# Reading the interface of a minibinder for a lipocalin-like protein

A phenylalanine on one of the target's strands offers an aromatic ring to the binding site, which also takes in several loops rich in nonpolar side chains. The target is a lipocalin-like domain-containing protein from Flavobacteriaceae, and the binder is a helical miniprotein of 81 residues. Every structure and every effect on binding described here is computed rather than measured.

Target sequence: MKKILILFLSLSLFTACSDDDDASVEGNIVGTWLLVEANNVPGFTVNECTGRSTITFNADNTASSTFYTMVEDNCVSDTDSGTWSSSSSSQYTIKIPGFDDPVTGTVVFNNENKFTFTPNMLPGSSLTFERN

Starting binder: QIFPNIKFKSPEAKKAYEKLQKAFENGSPEFVKETKKLLKLLKDNATEEEKEKVAISLGRAFQKGGFGDFLYFLQMLALLQ

Folding the sequences together gives this model.
């Protein structure tokens, strides 16, 4: 009888810990997001210039971006447009007109204001964005 | 320099790299197609050091065209995997 009581207490603790998964985590990608980190991306770093770059996801499934880069000591920008979609809570696709292949990957929300995108075809690399 | 001189063990890799550099410098509409050809060749015919040097050059080249081109560069990197 005493050994059985100890096992039930352990199970109660596990049940209490699993309650957090139910409520919390559907991030909303709609909005404007600042590029804050690039992990393991050859030839690219986030710095004072490139870290000004943004991407906007609209509720109508359009997207736009302003990308900053250094050209001869000047931080210049270029604007782009496209579309986005999702096939699940964590699988997102971005399509740019004029290119054949869309980019699909995993979006993980750290919180409502921060996500990390990992391309499916390049799982060792990622981009992190914060809501602007 | 976006496309530095890279020493390849494979003569085919060297030729493909030079062709890609010329396509970039000339603003050729074939640049993306030539990038795919080079990366597919390098997967089986280049050292990890050669692949890394080419990947760095491509990262620099594609970011010049905006975020759309940068996302496409990420797609191209997968061809080296």
């Amino acid at each position: 009888m005493k050994k059985i009581l100890i096992l039930f207490l352990s199970l109660s603790l596990f049940t209490a810990c699993s309650d957090d998964d139910d409520a919390s985590v559907e991030g909303n990608i709609v909005g404007t997001w600042l590029l804050v980190e690039a992990n393991n991306v050859p030839g690219f770093t986030v710095n004072e210039c490139t870290g000004r770059s943004t991407i906007t996801f609209n509720a109508d499934n359009t997207a736009s971006s302003t990308f900053y880069t250094m050209v001869e000591d000047n931080c210049v920008s270029d604007t782009d447009s496209g579309t986005w979609s999702s096939s699940s809570s964590s699988q997102y696709t971005i399509k740019i007109p004029g290119f054949d292949d869309p980019v699909t990957g995993t979006v993980v929300f750290n919180n409502e204001n921060k996500f990390t995108f990992t391309p499916n075809m390049l799982p060792g690399s990622s981009l992190t964005f914060e809501r602007n | 320099q976006i496309f530095p001189n890279i020493k390849f063990k494979s003569p085919e890799a060297k030729k493909a790299y030079e062709k890609l550099q010329k396509a970039f410098e000339n603003g050729s509409p074939e640049f993306v197609k030539e990038t795919k050809k080079l990366l597919k060749l390098l997967k089986d015919n280049a050292t990890e050091e050669e692949k890394e040097k080419v990947a760095i050059s491509l990262g620099r080249a594609f970011q010049k065209g905006g975020f759309g081109d940068f996302l496409y560069f990420l797609q191209m990197l997968a061809l080296l995997q």

Mutations always refer to the binder. Each trial is compared with the parent sequence, meaning the best design up to that point.

## The nonpolar face of helix 4

Q: What does F70L, in helix 4, do to the starting design?

A: Predicted affinity is far higher. Binder Phe70 lies against target Val41, Phe44, Phe67 and Leu127, and leucine keeps all but Val41. Binder Leu74 now reaches target Val41 and Leu127, while binder Asp69 meets target Phe67. The smaller side chain may let the helix settle more closely into this nonpolar patch. F70L enters the parent sequence.

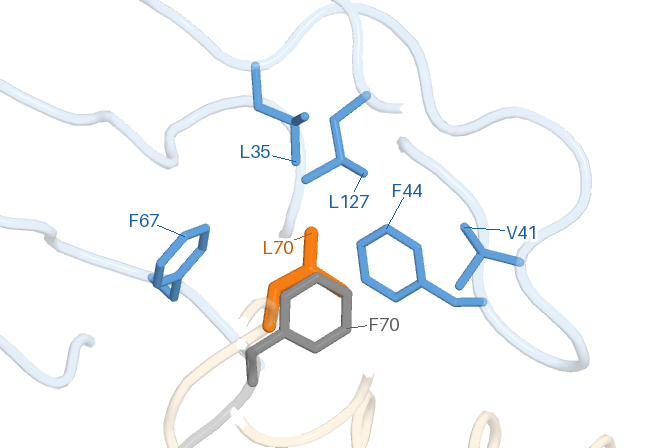
F70L is shown with the old side chain gray, the new one orange, and target Val41, Phe44, Phe67 and Leu127 blue. Only one of the repeated predictions is pictured each time, with dashes for its possible hydrogen bonds; the description keeps to bonds found in a majority of the models.

Q: How does L71M, one position along, compare?

A: It ranks worse, so Leu71 stays. The leucine touches target Phe99, whereas methionine turns to target Ile94 and Val103. Among other shifts, the salt bridge from binder Lys36 to target Asp100 disappears, and binder Asp69 leaves target Phe67. These losses may outweigh the new packing.

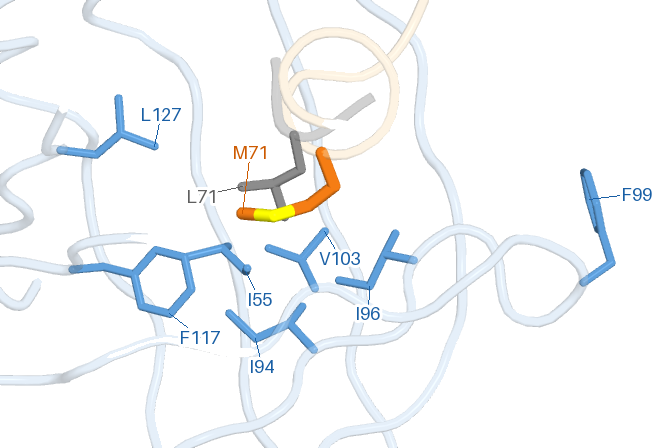
L71M appears with target Ile94, Phe99, Val103 and Phe117.

## The end of helix 4 and the neighboring helices

Q: What follows from A55F/Q75F/Q81M, which places large nonpolar residues in helix 3, helix 4 and the tail?

A: Computed binding goes down sharply, and the set is dropped. In the parent sequence, Ala55 rests on target Pro42, Gln75 hydrogen-bonds to the backbone of target Asp101, and Gln81 touches target Leu122. The variant cannot be placed reliably on the target. Crowding or a lost hydrogen bond is plausible, but no single mutation can be blamed.

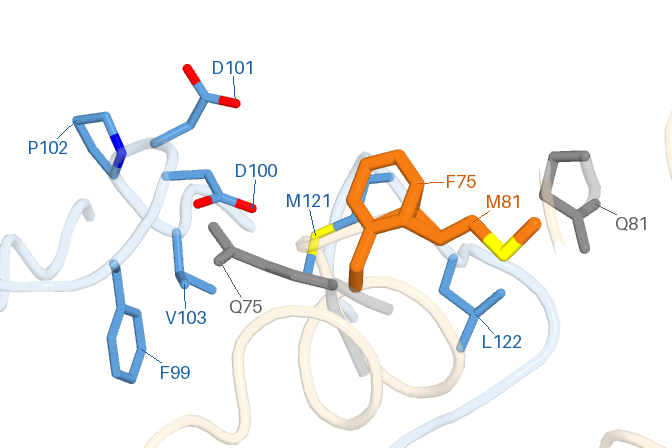
Q75F/Q81M is overlaid on the parent's pose beside target Asp101, Met121 and Leu122.

Q: How does the binder fare with V32T/F67M/Q75N/A78P, spread over helices 2 and 4?

A: It is expected to be a stronger binder. Two positions without steady contacts join the interface: binder Thr32 meets target Phe99, and binder Met67 lies against target Ser65, Phe67 and Phe129. The hydrogen bond from binder position 75 moves from the backbone of target Asp101 to that of Pro102. Binder Pro78 touches target Met121, as alanine does.

A flexible methionine may suit the strand surface better than a rigid ring, but the whole pose shifts and the credit cannot be divided. All four mutations are carried forward.

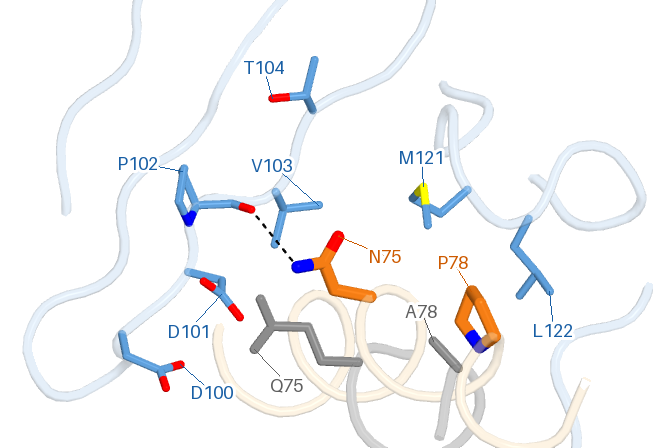
Q75N/A78P is drawn with target Asp101, Pro102, Val103 and Met121.

Q: What is the effect of A55F/I56S/D69Y/N75V, in helices 3 and 4?

A: The variant ranks far worse and is set aside. In the parent sequence, Ala55 and Ile56 sit against target Pro42 and Gly43, Asp69 touches target Phe99, and Asn75 bonds to the backbone of target Pro102. No dependable pose shows what replaces these contacts. A55F has now appeared in two poorly ranked sets, which suggests limited room beside target Pro42 without establishing it.

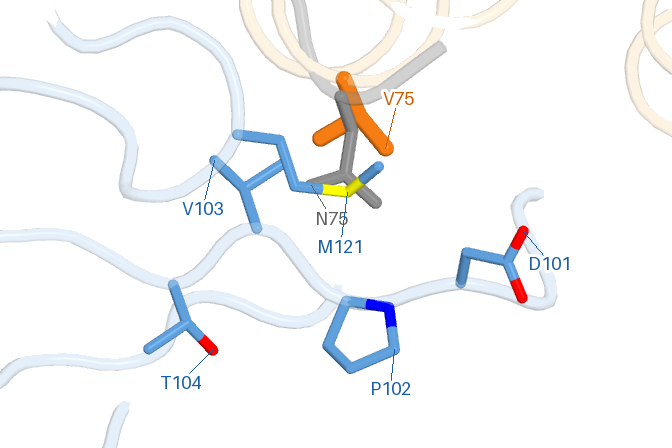
N75V is shown near target Pro102, Val103 and Thr104.

Q: Where does K64R/N75T/M76I, in the same two helices, leave the design?

A: Computed binding goes up. Binder Lys64 hydrogen-bonds to the backbone of target Met70, while arginine instead lies along target Val71. Binder Thr75 gives up the bond to target Pro102 and only grazes that region, and binder Ile76 just reaches target Asp101. Binder Gln63 gains a hydrogen bond to target Thr69, which may help, since the mutated residues' own contacts do not explain the gain. This variant becomes the parent sequence.

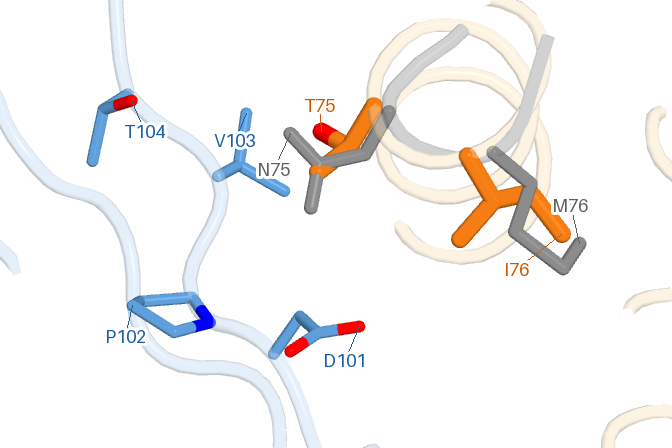
N75T/M76I appears beside target Asp101, Pro102 and Val103.

## The central patch and its rim

Q: What happens when L71V shortens a side chain in helix 4?

A: Predicted affinity is far lower, and leucine is retained. Binder Leu71 now spans target Val103 and Phe117, but valine reaches only Val103. Being nonpolar is apparently not enough, and the side chain probably needs leucine's length and shape to meet the ring.

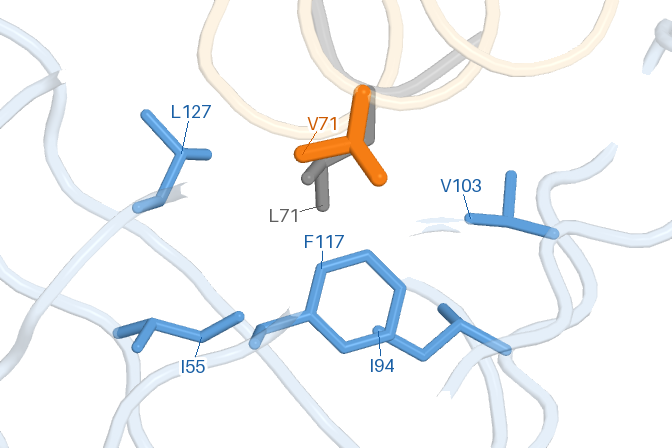
L71V is drawn among target Ile94, Val103, Phe117 and Leu127.

Q: How does Q63L, an exchange of amide for hydrocarbon in helix 3, affect the ranking?

A: The design ranks far worse, so Gln63 remains. Both side chains lie against target Phe44 and Phe67, but glutamine also hydrogen-bonds to target Thr69 and the backbone of Gly43. Leucine's side chain can form neither bond, which probably accounts for the drop.

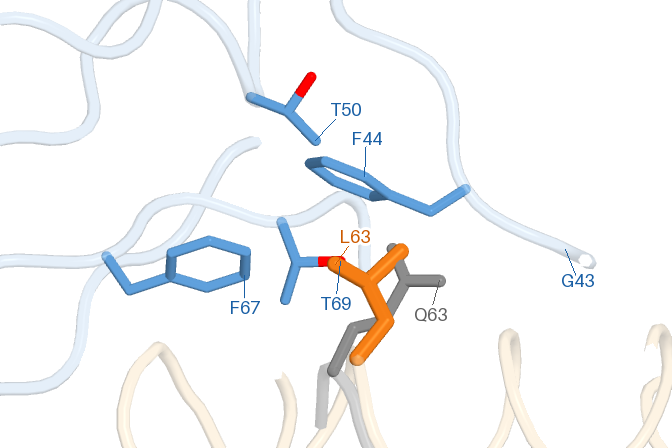
Q63L is shown with target Gly43, Phe44, Phe67 and Thr69.

Q: What does L77W do near the end of helix 4?

A: This variant is expected to be a weaker binder and is not kept. Tryptophan touches target Pro42 and Leu122, just as leucine does. Elsewhere, binder Tyr72 loses target Asp101 and binder Thr75 settles against target Val103. The larger ring finds no new partner and may nudge the helix.

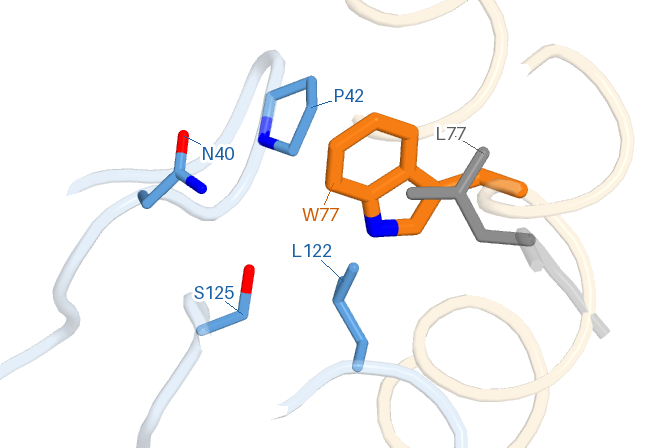
L77W appears with target Asn40, Pro42, Leu122 and Ser125.

Q: What comes of G66D/L70I/L77I, in helix 4 and the loop before it?

A: Computed binding falls steeply, leaving the parent sequence unchanged. Binder Gly66 brushes target Phe67 and Asp80, while aspartate holds no lasting contact. Binder Ile70 keeps target Phe44 and Phe67, but binder Ile77 loses target Pro42. Binder Gln63, Met67 and Leu71 also lose target Thr69, Phe129 and Phe117, respectively. Repulsion from target Asp80 and isoleucine's branching near the backbone are both possible causes.

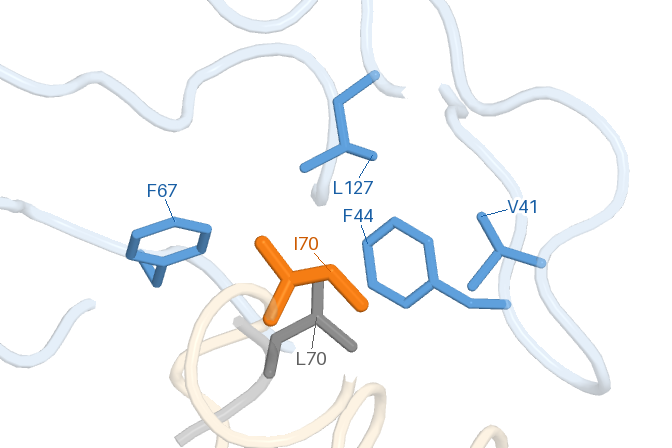
L70I is drawn beside target Val41, Phe44, Phe67 and Leu127.

Q: How does L74I, a swap between isomers in the middle of helix 4, turn out?

A: It ranks far worse, and Leu74 stays. Either residue contacts target Val41, Pro119 and Leu122, but with isoleucine present, binder Leu71 parts from target Phe117. That contact also disappears with L71V. Moving the branch may disturb the packing one helical turn away, although the contacts explain so large a drop only partly.

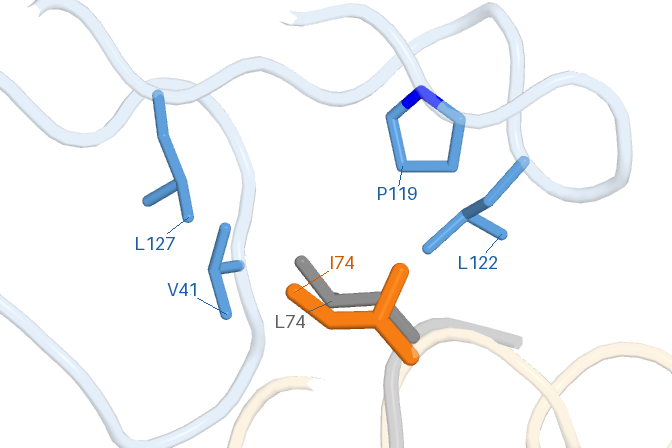
L74I is shown among target Val41, Pro119, Leu122 and Leu127.

Q: What is the result of T75M/I76V/P78V, farther along helix 4?

A: A much weaker binder is expected, so none of the three is adopted. In the parent sequence, Thr75 and Ile76 skim the target around Asp101, and Pro78 rests on target Met121 and Leu122. The variant's placement is too uncertain to yield contacts, which leaves the cause open.

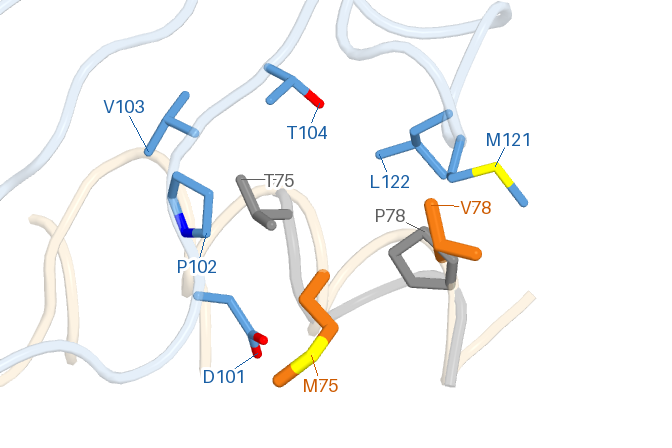
T75M/P78V is overlaid on the parent's pose near target Pro102, Val103, Met121 and Leu122.

Q: How does the design respond to the negative charge of L71E?

A: Predicted affinity is much lower, and the mutation is discarded. Binder Leu71 sits against target Val103 and Phe117, and with glutamate no trustworthy pose emerges. A carboxylate there would probably shed its water without finding a polar partner.

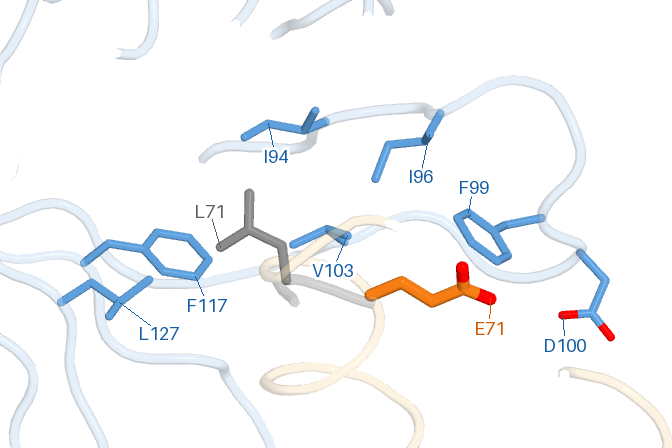
L71E is overlaid on the parent's pose among target Ile94, Phe99, Val103 and Phe117.

## The turn into helix 4 and the outer contacts

Q: What does G66V do in the loop between helices 3 and 4?

A: Computed binding goes down, so Gly66 is kept. Glycine lightly touches target Phe67 and Asp80, whereas valine presses against target Asp78 and Asp80. Binder Gln63 trades its side-chain hydrogen bond with target Thr69 for one through its backbone, binder Ile56 loses target Gly43, and binder Met67 loses target Phe129. Nonpolar bulk facing two acidic residues seems to offer little while displacing other contacts.

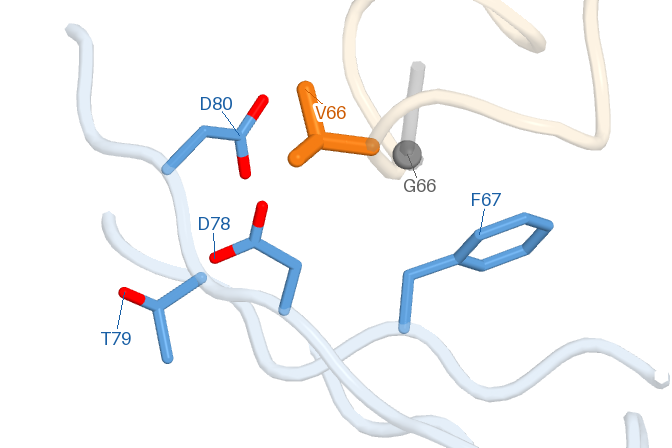
G66V appears beside target Phe67, Asp78, Thr79 and Asp80.

Q: How does R60K/L77A/P78I/Q81F, in helix 3 and the C-terminal stretch, compare with the parent sequence?

A: It ranks far worse and goes no further. Before the change, binder Arg60 meets target Gly43, binder Leu77 and Pro78 together cover target Pro42, Met121 and Leu122, and binder Gln81 grazes that same leucine. The variant has no convincing bound arrangement. Alanine may leave the nonpolar rim uncovered, but the four effects cannot be separated.

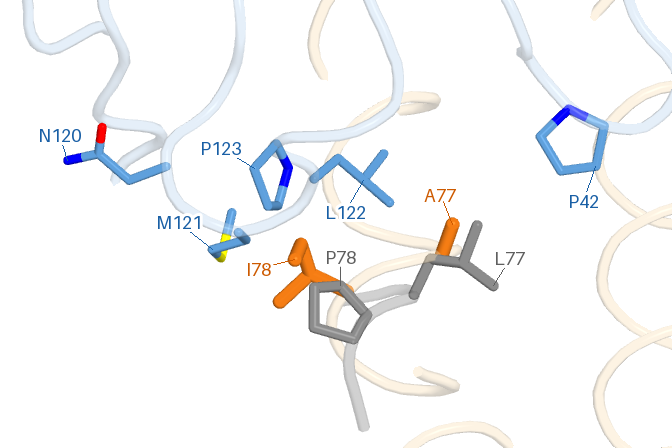
L77A/P78I is drawn with target Pro42, Met121 and Leu122.

Q: What happens with M67Y/G68Y/L71M, at the start of helix 4?

A: Predicted affinity is far lower, and the parent sequence stands. Binder Tyr67 keeps methionine's partners (target Ile55, Ser65, Phe67 and Phe129) and adds Leu35, Ser53 and Thr54, with a hydrogen bond to the Ser53 backbone. Binder Tyr68 touches target Asp80, Ser81, Ile94 and Ile96 but lacks glycine's backbone hydrogen bond to Asp80. Binder Met71 exchanges target Phe117 for Leu127, and binder Thr32 loses target Phe99. The added rings may cost more in fit than their contacts repay, though L71M also ranks worse alone in an earlier parent sequence.

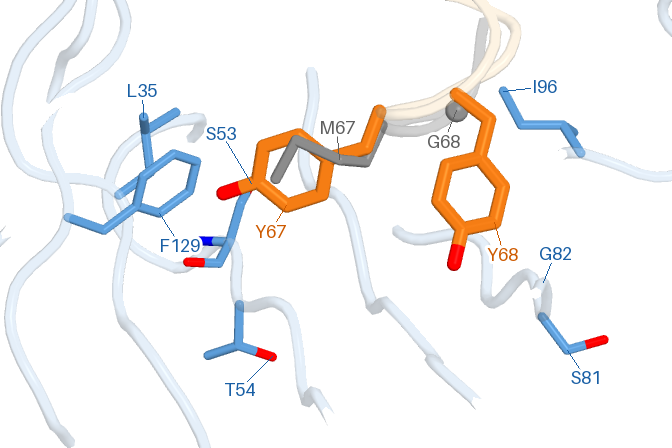
M67Y/G68Y is shown with target Leu35, Ser53, Ser81, Ile96 and Phe129.

Q: What is the outcome of I56V/G66P/T75Q/P78K, across helix 3, the loop and helix 4?

A: The variant is expected to be a weaker binder and is not adopted. Binder Val56 keeps isoleucine's contact with target Gly43, and binder Pro66 lies along target Asp78, Thr79 and Asp80. Binder Gln75 improves on threonine's light touch by hydrogen-bonding to the backbone of target Pro102 and Thr104. However, binder Lys78 lacks proline's contact with target Leu122, and binder Thr32, Arg60 and Leu71 lose target Phe99, Gly43 and Phe117, respectively. The new bonds apparently do not make up for the lost packing.

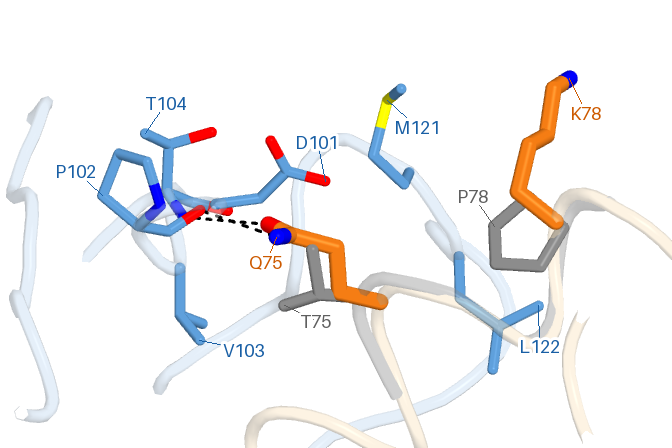
T75Q/P78K appears with target Pro102, Thr104, Met121 and Leu122.

## The whole interface

The best design is the one produced by the K64R/N75T/M76I trial. It differs from the start by V32T/K64R/F67M/F70L/Q75T/M76I/A78P, ranks far better, and has a confidently predicted interface.

Final binder: QIFPNIKFKSPEAKKAYEKLQKAFENGSPEFTKETKKLLKLLKDNATEEEKEKVAISLGRAFQRGGMGDLLYFLTILPLLQ

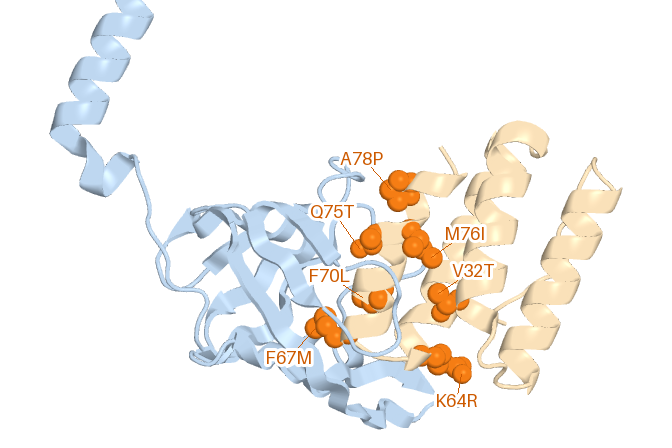
The final complex shows the target in pale blue and the binder in pale orange, with side chains that differ from the start as orange spheres.

The predictions favor a helix with a face of leucines. Binder Leu70 meets target Phe44 and Phe67, binder Leu71 reaches target Val103 and Phe117, binder Leu74 covers target Val41, Pro119 and Leu122, and binder Leu77 spans target Pro42 and Leu122. Shape appears to matter as much as hydrophobicity. Binder Met67 and Pro78 extend this face, although they are supported only as part of a group.

Among polar contacts, the clearest preference is for binder Gln63, which both rests on aromatic rings and makes two hydrogen bonds. The favored model also pairs binder Lys36 with target Asp100 and Asp101, binder Tyr72 with target Asp100, and the backbone of binder Gly68 with target Asp80.

In the binder, the predictions disfavor large aromatics at 70 and 77, valine, methionine or glutamate at 71, isoleucine at 74, and leucine at 63. They also favor keeping glycine at 66 and, less certainly, small residues at 55 and 68. Added bulk tends to rank worse when it displaces existing contacts, even if it touches more of the target.